# Side-chain chemistry at a minibinder interface with a putative pre-16S rRNA nuclease

A surface that mixes nonpolar groups, charged side chains and exposed backbone poses a problem of balance: a binder must cover the hydrocarbon while leaving each polar group either a partner or access to water. The site considered here, on a putative pre-16S rRNA nuclease from Actinomycetaceae, presents this mixture to two helices of a 68-residue minibinder. Nothing has been assayed, and all structures and effects on binding are computed predictions.

Target sequence, possibly one domain of the protein: MRVGVRFGVDVGAARIGVARSDSAGILATPVTTLRSGKGDVDAVAKMVREADALEVIVGLPLNMDGTEGASAKKARSWARRLSRRIAPVAVRMLDERLSTVQAHRQLHEAGRKEITHRRVVDQAAAVIILENALEQERMSGRVPELVQTAEE

Starting binder sequence: QTLSEETKDLMKELPKQLKARVEKIEKEQPGTKDGKPEIKVTQALYEAIYNKALAKYNAAVAEEKANQ

Predicted structure:
């Protein structure tokens, strides 16, 4: 396991869920929920700099057939903007089909239960994204093989 | 993978932080005067996050002991 704080980010249409790890990469905990829009990338970049973070993992909500819909394109564009602001800190993407993030998000949207719970749902999604990246690194003993953000 | 004071402190403080977030949501929720459905779902979600963190922490403690 590399040493350094990692951040996990869930890029949604209305909100950005944020989670972080400890320096040892053992725990993933929720940080906050941001409103999607002006200043959201800069807010995360500030968190990254203040924590002297090792990297950021952004969720990639691919369609089940592996194609990129509007949500995936937004997340990738968002990740590229962050990457430019925090270079040389790496920004990598996690395919959400490989985790429970997609099922978790769909369950809450389909239930329409407590629309006011969305802030916690977004934070939980960010925790799951980060947990999956940490688990991949722990199991392999290497830097996780994640989807690259590099489309210039 | 040695447990640091940072990791131990985070695990100690996590229940307090999650409780404070539940209380903040309770105060901010319009139309949740009884608050039960919102708070119950929020509590269950944060409990799941805590329980998973605790399982990871306990596994790290066991691993550290096994390496001594």
């Amino acid at each position: 396991m590399r040493v350094g704080v990692r951040f996990g980010v869930d890029v949604g249409a209305a909100r950005i869920g944020v989670a972080r790890s400890d320096s040892a990469g053992i725990l993933a905990t929720p940080v906050t929920t941001l409103r999607s829009g002006k200043g959201d990338v800069d807010a995360v970049a500030k968190m990254v700099r203040e924590a002297d973070a090792l990297e950021v993992i952004v969720g990639l909500p691919l369609n089940m057939d592996g194609t990129e819909g509007a949500s995936a394109k937004k997340a990738r564009s968002w990740a590229r903007r962050l990457s430019r602001r925090i270079a040389p800190v790496a920004v990598r993407m996690l395919d959400e089909r490989l985790s429970t993030v997609q099922a978790h998000r769909q369950l809450h949207e389909a239930g329409r239960k407590e629309i006011t719970h969305r802030r916690v749902v977004d934070q939980a999604a960010a925790v799951i994204i980060l947990e999956n990246a940490l688990e991949q690194e722990r199991m392999s003993g290497r830097v996780p093989e994640l989807v690259q953000t590099a489309e210039e | 993978q040695t447990l640091s004071e940072e990791t131990k402190d985070l695990m100690k403080e996590l229940p307090k932080q999650l409780k404070a977030r539940v209380e903040k949501i309770e105060k901010e929720q319009p139309g949740t005067k009884d608050g039960k459905p919102e708070i119950k779902v929020t509590q269950a979600l944060y409990e799941a996050i805590y329980n998973k963190a605790l399982a990871k922490y306990n596994a790290a403690v066991a691993e550290e002991k096994a390496n001594q």

Each mutant is made from, and compared with, the parent sequence, meaning the best design at that point. Substitutions always refer to the binder.

## The surface facing target residues 116 to 124

The first substitution, P37R, replaces a helix 2 proline that has no persistent contact with the target. If it is made, binding is likely to be comparable, so the parent sequence stands. The arginine only grazes target T116 and H117, while the binder shifts, bringing its L3 against target A24 and its Q17 into a hydrogen bond with the backbone of target P30. Position 37 seems peripheral enough to accept a long, charged side chain.

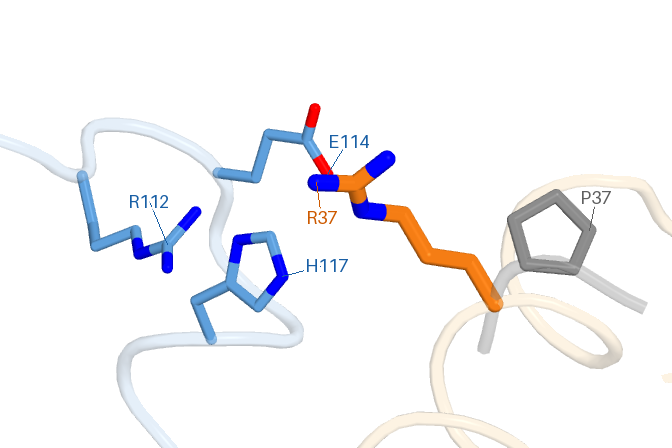
P37R near target R112, E114 and H117, with the old binder laid onto the new pose, the old side chain gray, the new one orange and target residues blue. Here and below, any dashes link polar atoms that lie close in one sampled model; the text follows the consensus of the predictions, so the two can differ.

E28H removes a helix 1 glutamate that forms a salt bridge with target R119. Its predicted effect is to leave affinity about where it was. The histidine finds no lasting partner, which suggests that the bridge contributes little, as is common for ion pairs exposed to water.

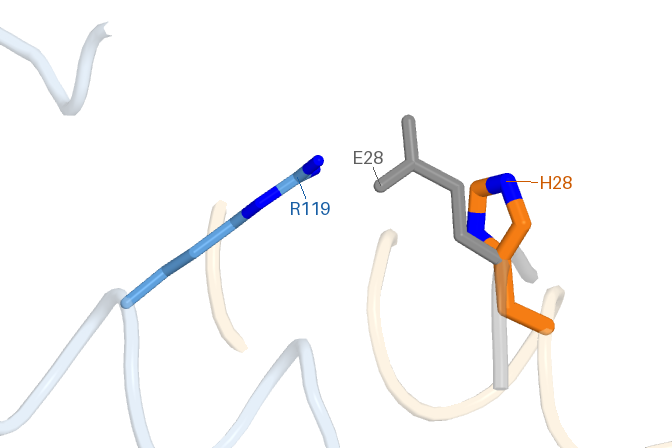
E28H beside target R119.

P37T/L45H changes the proline together with a helix 2 leucine that lies against target V120, V121 and A124. This mutant is modelled to be about as good a binder as the parent sequence. T37 makes no stable contact, and H45, in a shifted pose, meets target V120, Q123 and A124. The imidazole ring may supply enough surface to stand in for leucine.

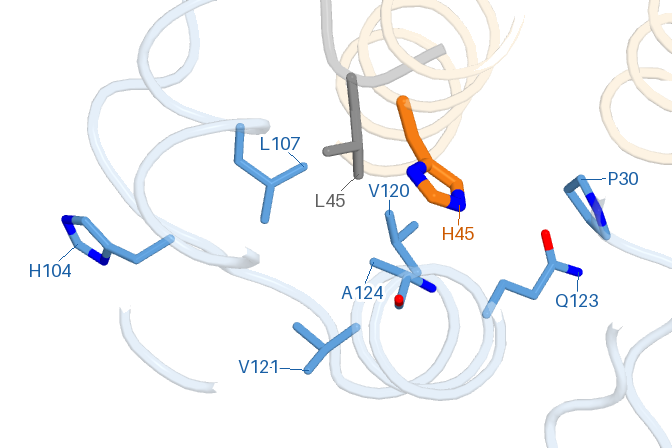
L45H among target residues including V120, V121, Q123 and A124.

## Along target residues 20 to 29

In E6R/A53M, the helix 1 glutamate being replaced forms a salt bridge with target R20, rests against target D22 and hydrogen-bonds to target S23; the helix 2 alanine just reaches target L27. Introducing the pair sharply decreases predicted affinity. No reliable bound pose emerges. An arginine facing target R20 could be repelled, or the methionine could crowd the target loop, but the two effects cannot be separated.

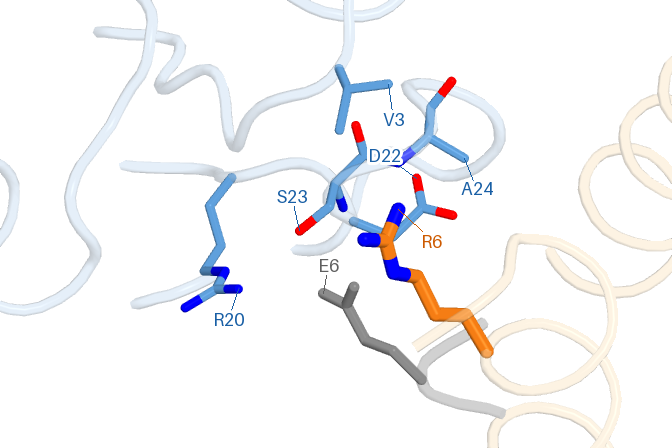
E6R near target R20, D22 and S23, with the mutant laid onto the earlier design's pose.

E6V/E38Q neutralizes the same glutamate along with binder E38, which hydrogen-bonds to target T116, leans on target H117 and sits near the like charge of target E114. With both substitutions, binding is likely to be far poorer. The binder cannot be placed with confidence, so contacts offer no explanation. Any relief of repulsion at position 38 is apparently outweighed.

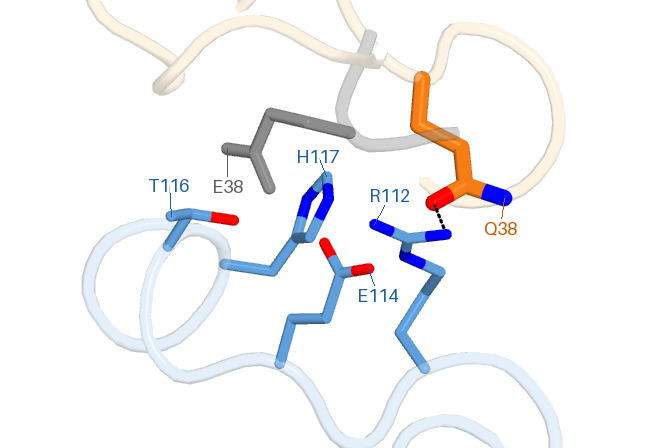
E38Q with target R112, E114, T116 and H117.

L14K/A60E alters a helix 1 leucine touching target T29 and a helix 2 alanine touching target I26. The computed effect is a large fall in affinity, with no well-defined complex. Both substitutions put charge where a nonpolar side chain met the target, and the cost of stripping water from either could account for the loss.

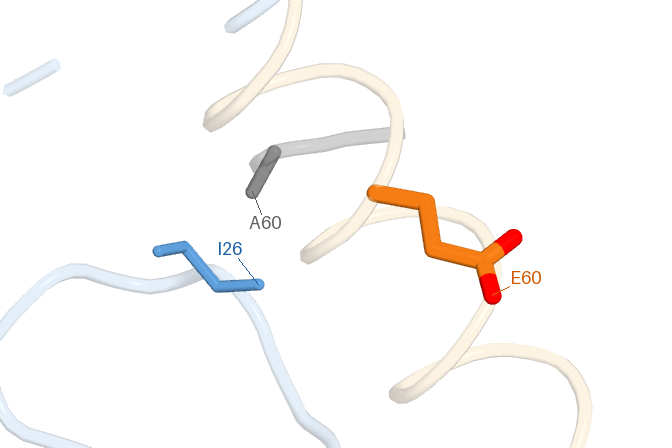
A60E beside target I26, with the mutant laid onto the earlier design's pose.

M11D/A60L changes that alanine again, together with a helix 1 methionine that rests on target L27. The mutant is predicted to be a much worse binder than the parent sequence, and its pose is uncertain. Aspartate is a poor chemical match for a leucine surface, although the added bulk at position 60 may also be responsible.

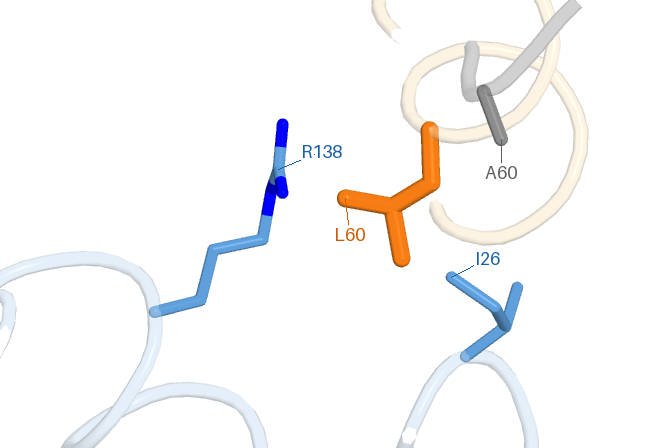
A60L with target I26 and R138.

## The helical faces around target V120 and P30

V41A shortens a helix 2 side chain that contacts target H117. Introducing it increases predicted affinity, and this mutant becomes the parent sequence. The alanine has no persistent contact of its own, while binder Q1 now reaches target I26. These contacts do not readily explain the gain; perhaps the smaller residue relieves crowding, or alanine's greater helix propensity steadies helix 2.

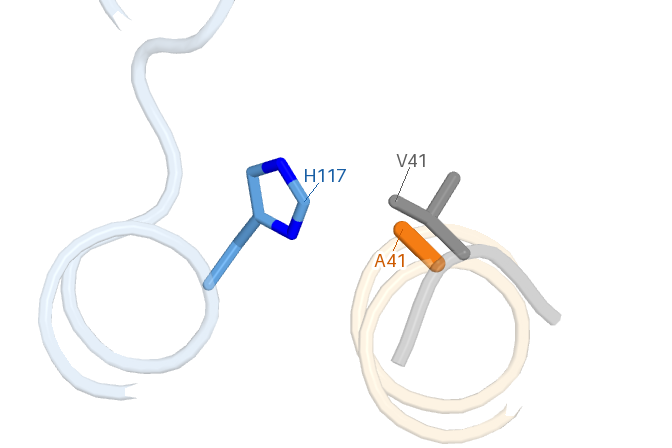
V41A beside target H117.

L45Y/K52H replaces the leucine lying on target V120 and V121 and a helix 2 lysine that forms a salt bridge with target E131. If both changes are made, binding is expected to be far poorer. No dependable pose is found. Since histidine is tolerated at position 45 in an earlier mutant, the larger tyrosine may exceed the available space, but K52H cannot be excluded as the cause.

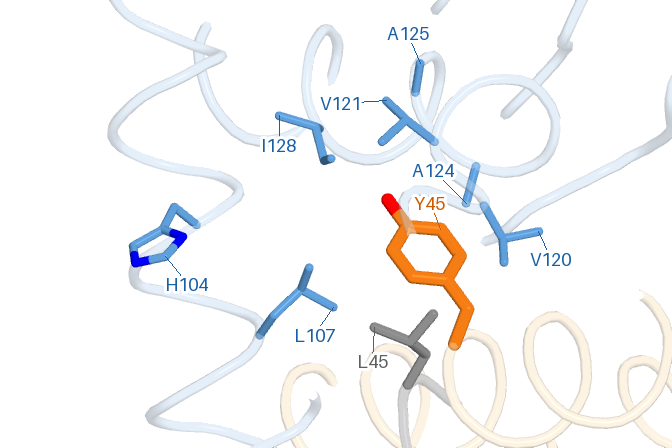
L45Y among target residues including L107, V120, V121 and A124.

I25H changes a helix 1 isoleucine that only brushes target T116 and V120. What it does, in the prediction, is lower affinity. The histidine settles against target H117, and binder Y46 loses its hydrogen bond to target Q123. A residue with little direct contact may therefore matter by positioning its neighbours.

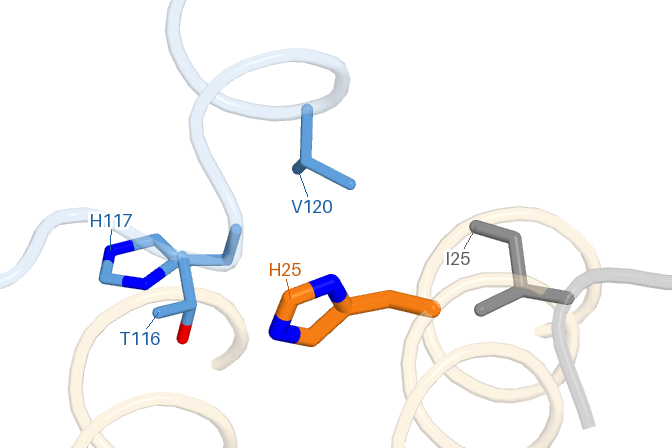
I25H with target T116, H117 and V120.

E6K/R21Q reverses the charge facing target R20 and replaces a helix 1 arginine that lies over target P30 and V31 and hydrogen-bonds to their backbone. This mutant is modelled as a far worse binder than the parent sequence. K6 has no steady partner, Q21 keeps only the backbone bond to target V31, and binder Q1 leaves target I26. Losing contacts at both positions with nothing in return plausibly explains the result.

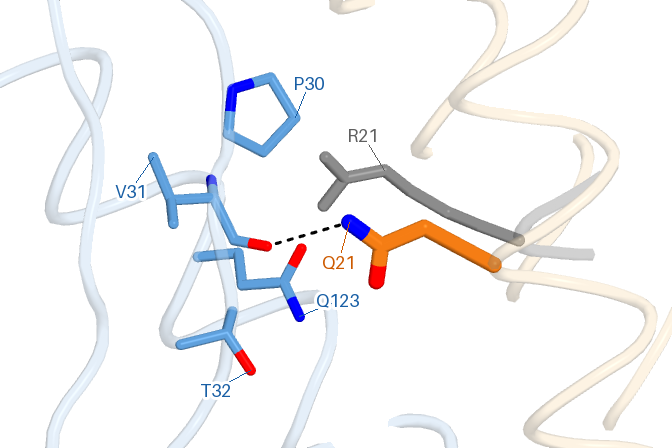
R21Q with target P30, V31, T32 and Q123.

I25M/E28Y revisits the lightly engaged isoleucine and the glutamate paired with target R119. Introducing these substitutions decreases computed affinity. Neither new side chain holds a contact, binder L10 trades target L27 and T29 for D22, and binder L45 loses target V121. The earlier tolerance of E28H points tentatively to position 25, although tyrosine at 28 may carry its own cost.

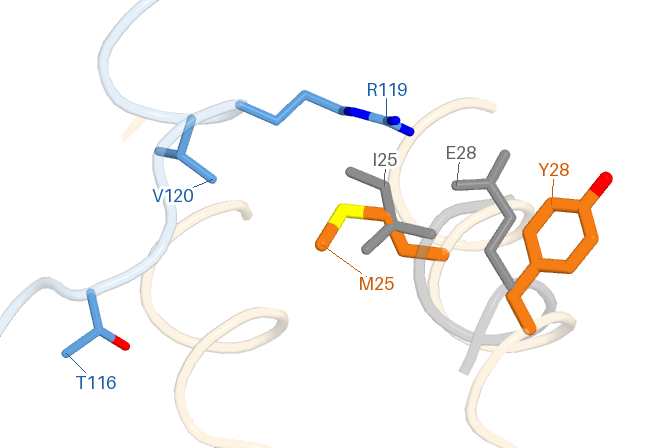
I25M/E28Y with target T116, R119 and V120.

Y46H replaces the helix 2 tyrosine that touches target V120 and hydrogen-bonds to target Q123. If it is made, binding is likely to be poorer. The histidine makes no sustained contact and the binder shifts; among other rearrangements, its R21 gives up the backbone of target P30 and V31 for a hydrogen bond to target T33. The shorter side chain probably cannot span the distance that tyrosine covers.

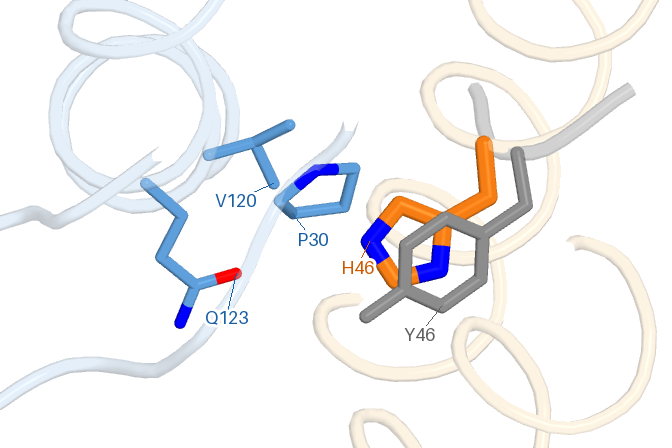
Y46H with target P30, V120 and Q123.

L14A/L18F shrinks the helix 1 leucine on target T29 and enlarges the one on target P30. The predicted result is a steep drop in affinity, without a credible bound pose. A cavity at position 14 and crowding at position 18 are both possible causes. Along with L14K/A60E, this hints that L14 matters, though neither mutant isolates it.

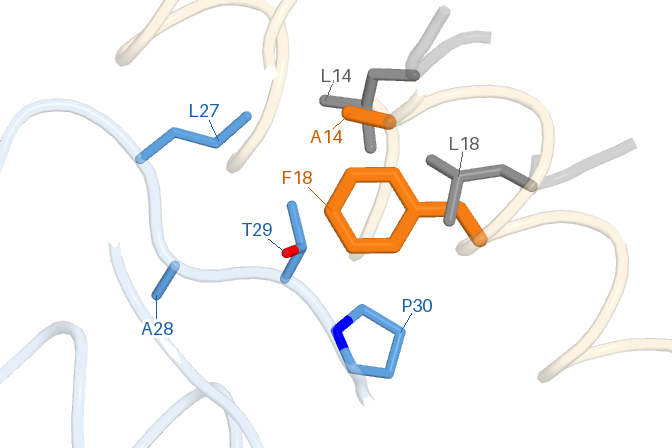
L14A/L18F with target L27, A28, T29 and P30.

## Contacts near target E131 and I26

Y46W/K52Y replaces the tyrosine bonded to target Q123 and the lysine paired with target E131. The mutant is expected to be a worse binder than the parent sequence. In a shifted pose, W46 lies on target P30, Y52 hydrogen-bonds to target E131, and target R119 pairs with binder E38 in place of E28. As with Y46H, losing the original tyrosine contacts may contribute.

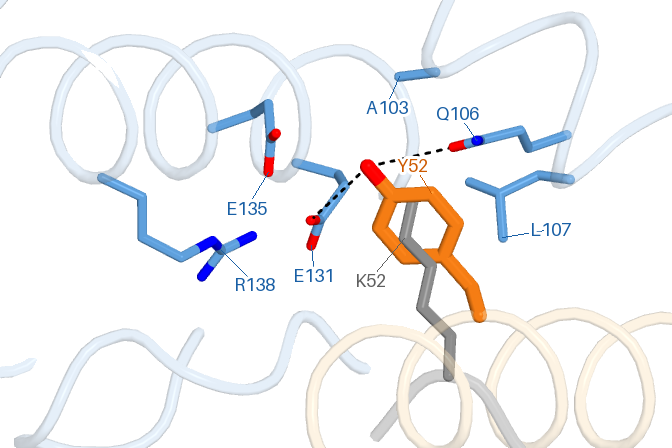
K52Y among target residues including A103, L107 and E131.

E6K/K52L exchanges the glutamate engaged with target R20, D22 and S23, and again the lysine paired with target E131. Introducing the pair greatly increases predicted affinity, and both substitutions join V41A in the parent sequence. The binder moves so that its L3, K6 and L10 all meet target I26, while its T7 releases target D22 and L27. L52 stays against target E131 without a salt bridge.

Better burial of target I26 may more than repay the lost ion pairs, with the lysine contributing its hydrocarbon stem. Neither substitution is tested alone, and the opposite result for E6K/R21Q shows how much the accompanying change matters.

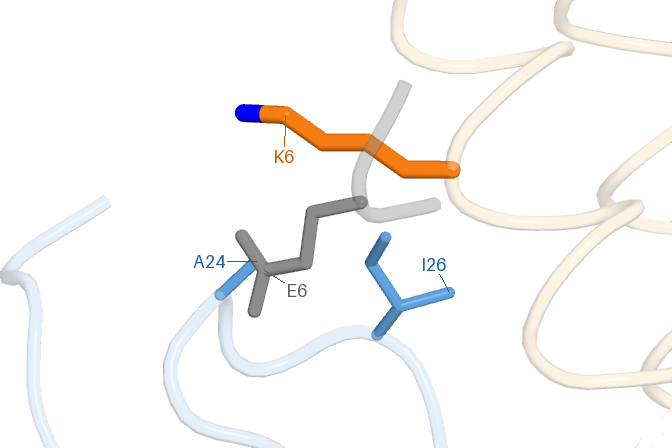
E6K near target A24 and I26, with the old binder laid onto the new pose.

K56I removes a helix 2 lysine that now forms a salt bridge with target E131 and hydrogen-bonds to the backbone of target I26. If this substitution is made, binding is likely to be far poorer. The complex no longer has a trustworthy pose. Isoleucine can make neither polar interaction, suggesting that the lysine is an important link between the target's loop and helix.

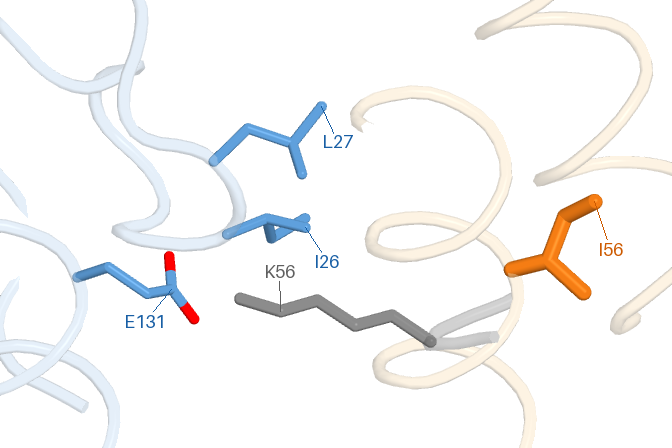
K56I near target I26, L27 and E131, with the mutant laid onto the earlier design's pose.

## The margins at target V31 and H117

R21M/P37E replaces the arginine that lies on target P30 and V31, still bonded to the latter's backbone, and the proline that now skims target H117. Its computed effect is to raise affinity, and both substitutions are carried forward. M21 only brushes target P30, V31 and Q123, and E37 is as lightly engaged with target H117. Elsewhere, binder L14 gains target L27, binder Q17 meets target T29, and binder D34 hydrogen-bonds to target H117. The benefit thus appears indirect and cannot be assigned to either substitution.

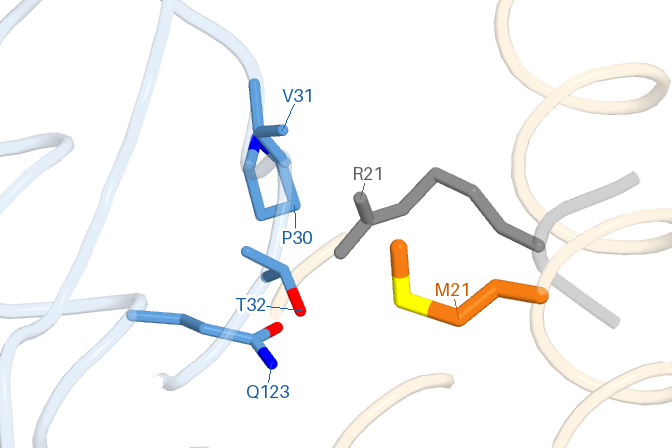
R21M with target P30, V31, T32 and Q123.

M21W/E37Y puts aromatic rings at these same two lightly engaged positions. The mutant is predicted to be about as good a binder as the parent sequence, which is retained. W21 makes fuller contact with target P30, V31 and Q123, and Y37 remains marginal at target H117. However, binder L14 loses target L27 and binder I49 loses target L27 and P30, so the local gain is probably offset.

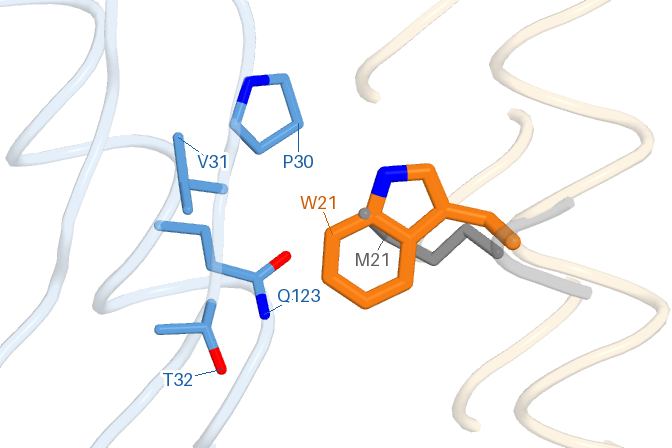
M21W with target P30, V31, T32 and Q123.

## The interface as a whole

The best design carries E6K/R21M/P37E/V41A/K52L. It is predicted to bind far better than the starting sequence, and its interface is modelled with confidence.

Final binder sequence: QTLSEKTKDLMKELPKQLKAMVEKIEKEQPGTKDGKEEIKATQALYEAIYNLALAKYNAAVAEEKANQ

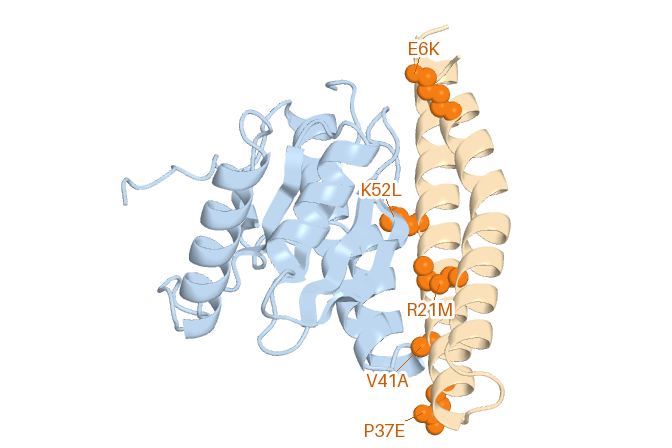
The final complex, with the target pale blue, the binder pale orange and the side chains that differ from the start shown as orange spheres.

The predictions favor a binder that covers the target's I26 and L27 with hydrocarbon. Binder L3, K6, T7 and L10 surround the former, while L10, L14, I49 and A53 cover the latter. On helix 2, L45 and I49 extend this surface over target P30, V120, A124 and V127. Alanine is favored over valine at binder position 41, and isoleucine at 25 and tyrosine at 46 fare better than the alternatives tried. Leucine at 52 is favored together with lysine at 6, as is methionine at 21 together with glutamate at 37.

Among polar residues, the predictions most clearly support a lysine at binder position 56, reaching both target E131 and the backbone of target I26. Binder Q17, D34 and E38 add polar contacts to target T29, H117 and R119, respectively, although their separate contributions are untested. Binder position 37 accepts varied side chains, and the starting salt bridge at 28 appears dispensable.

The predictions argue against replacing binder K56 with a nonpolar residue, or I25 or Y46 with histidine. With less certainty, because the evidence comes from paired substitutions, they also disfavor charge at binder positions 11 and 14, truncation at 14, and larger side chains at 18, 45, 53 and 60.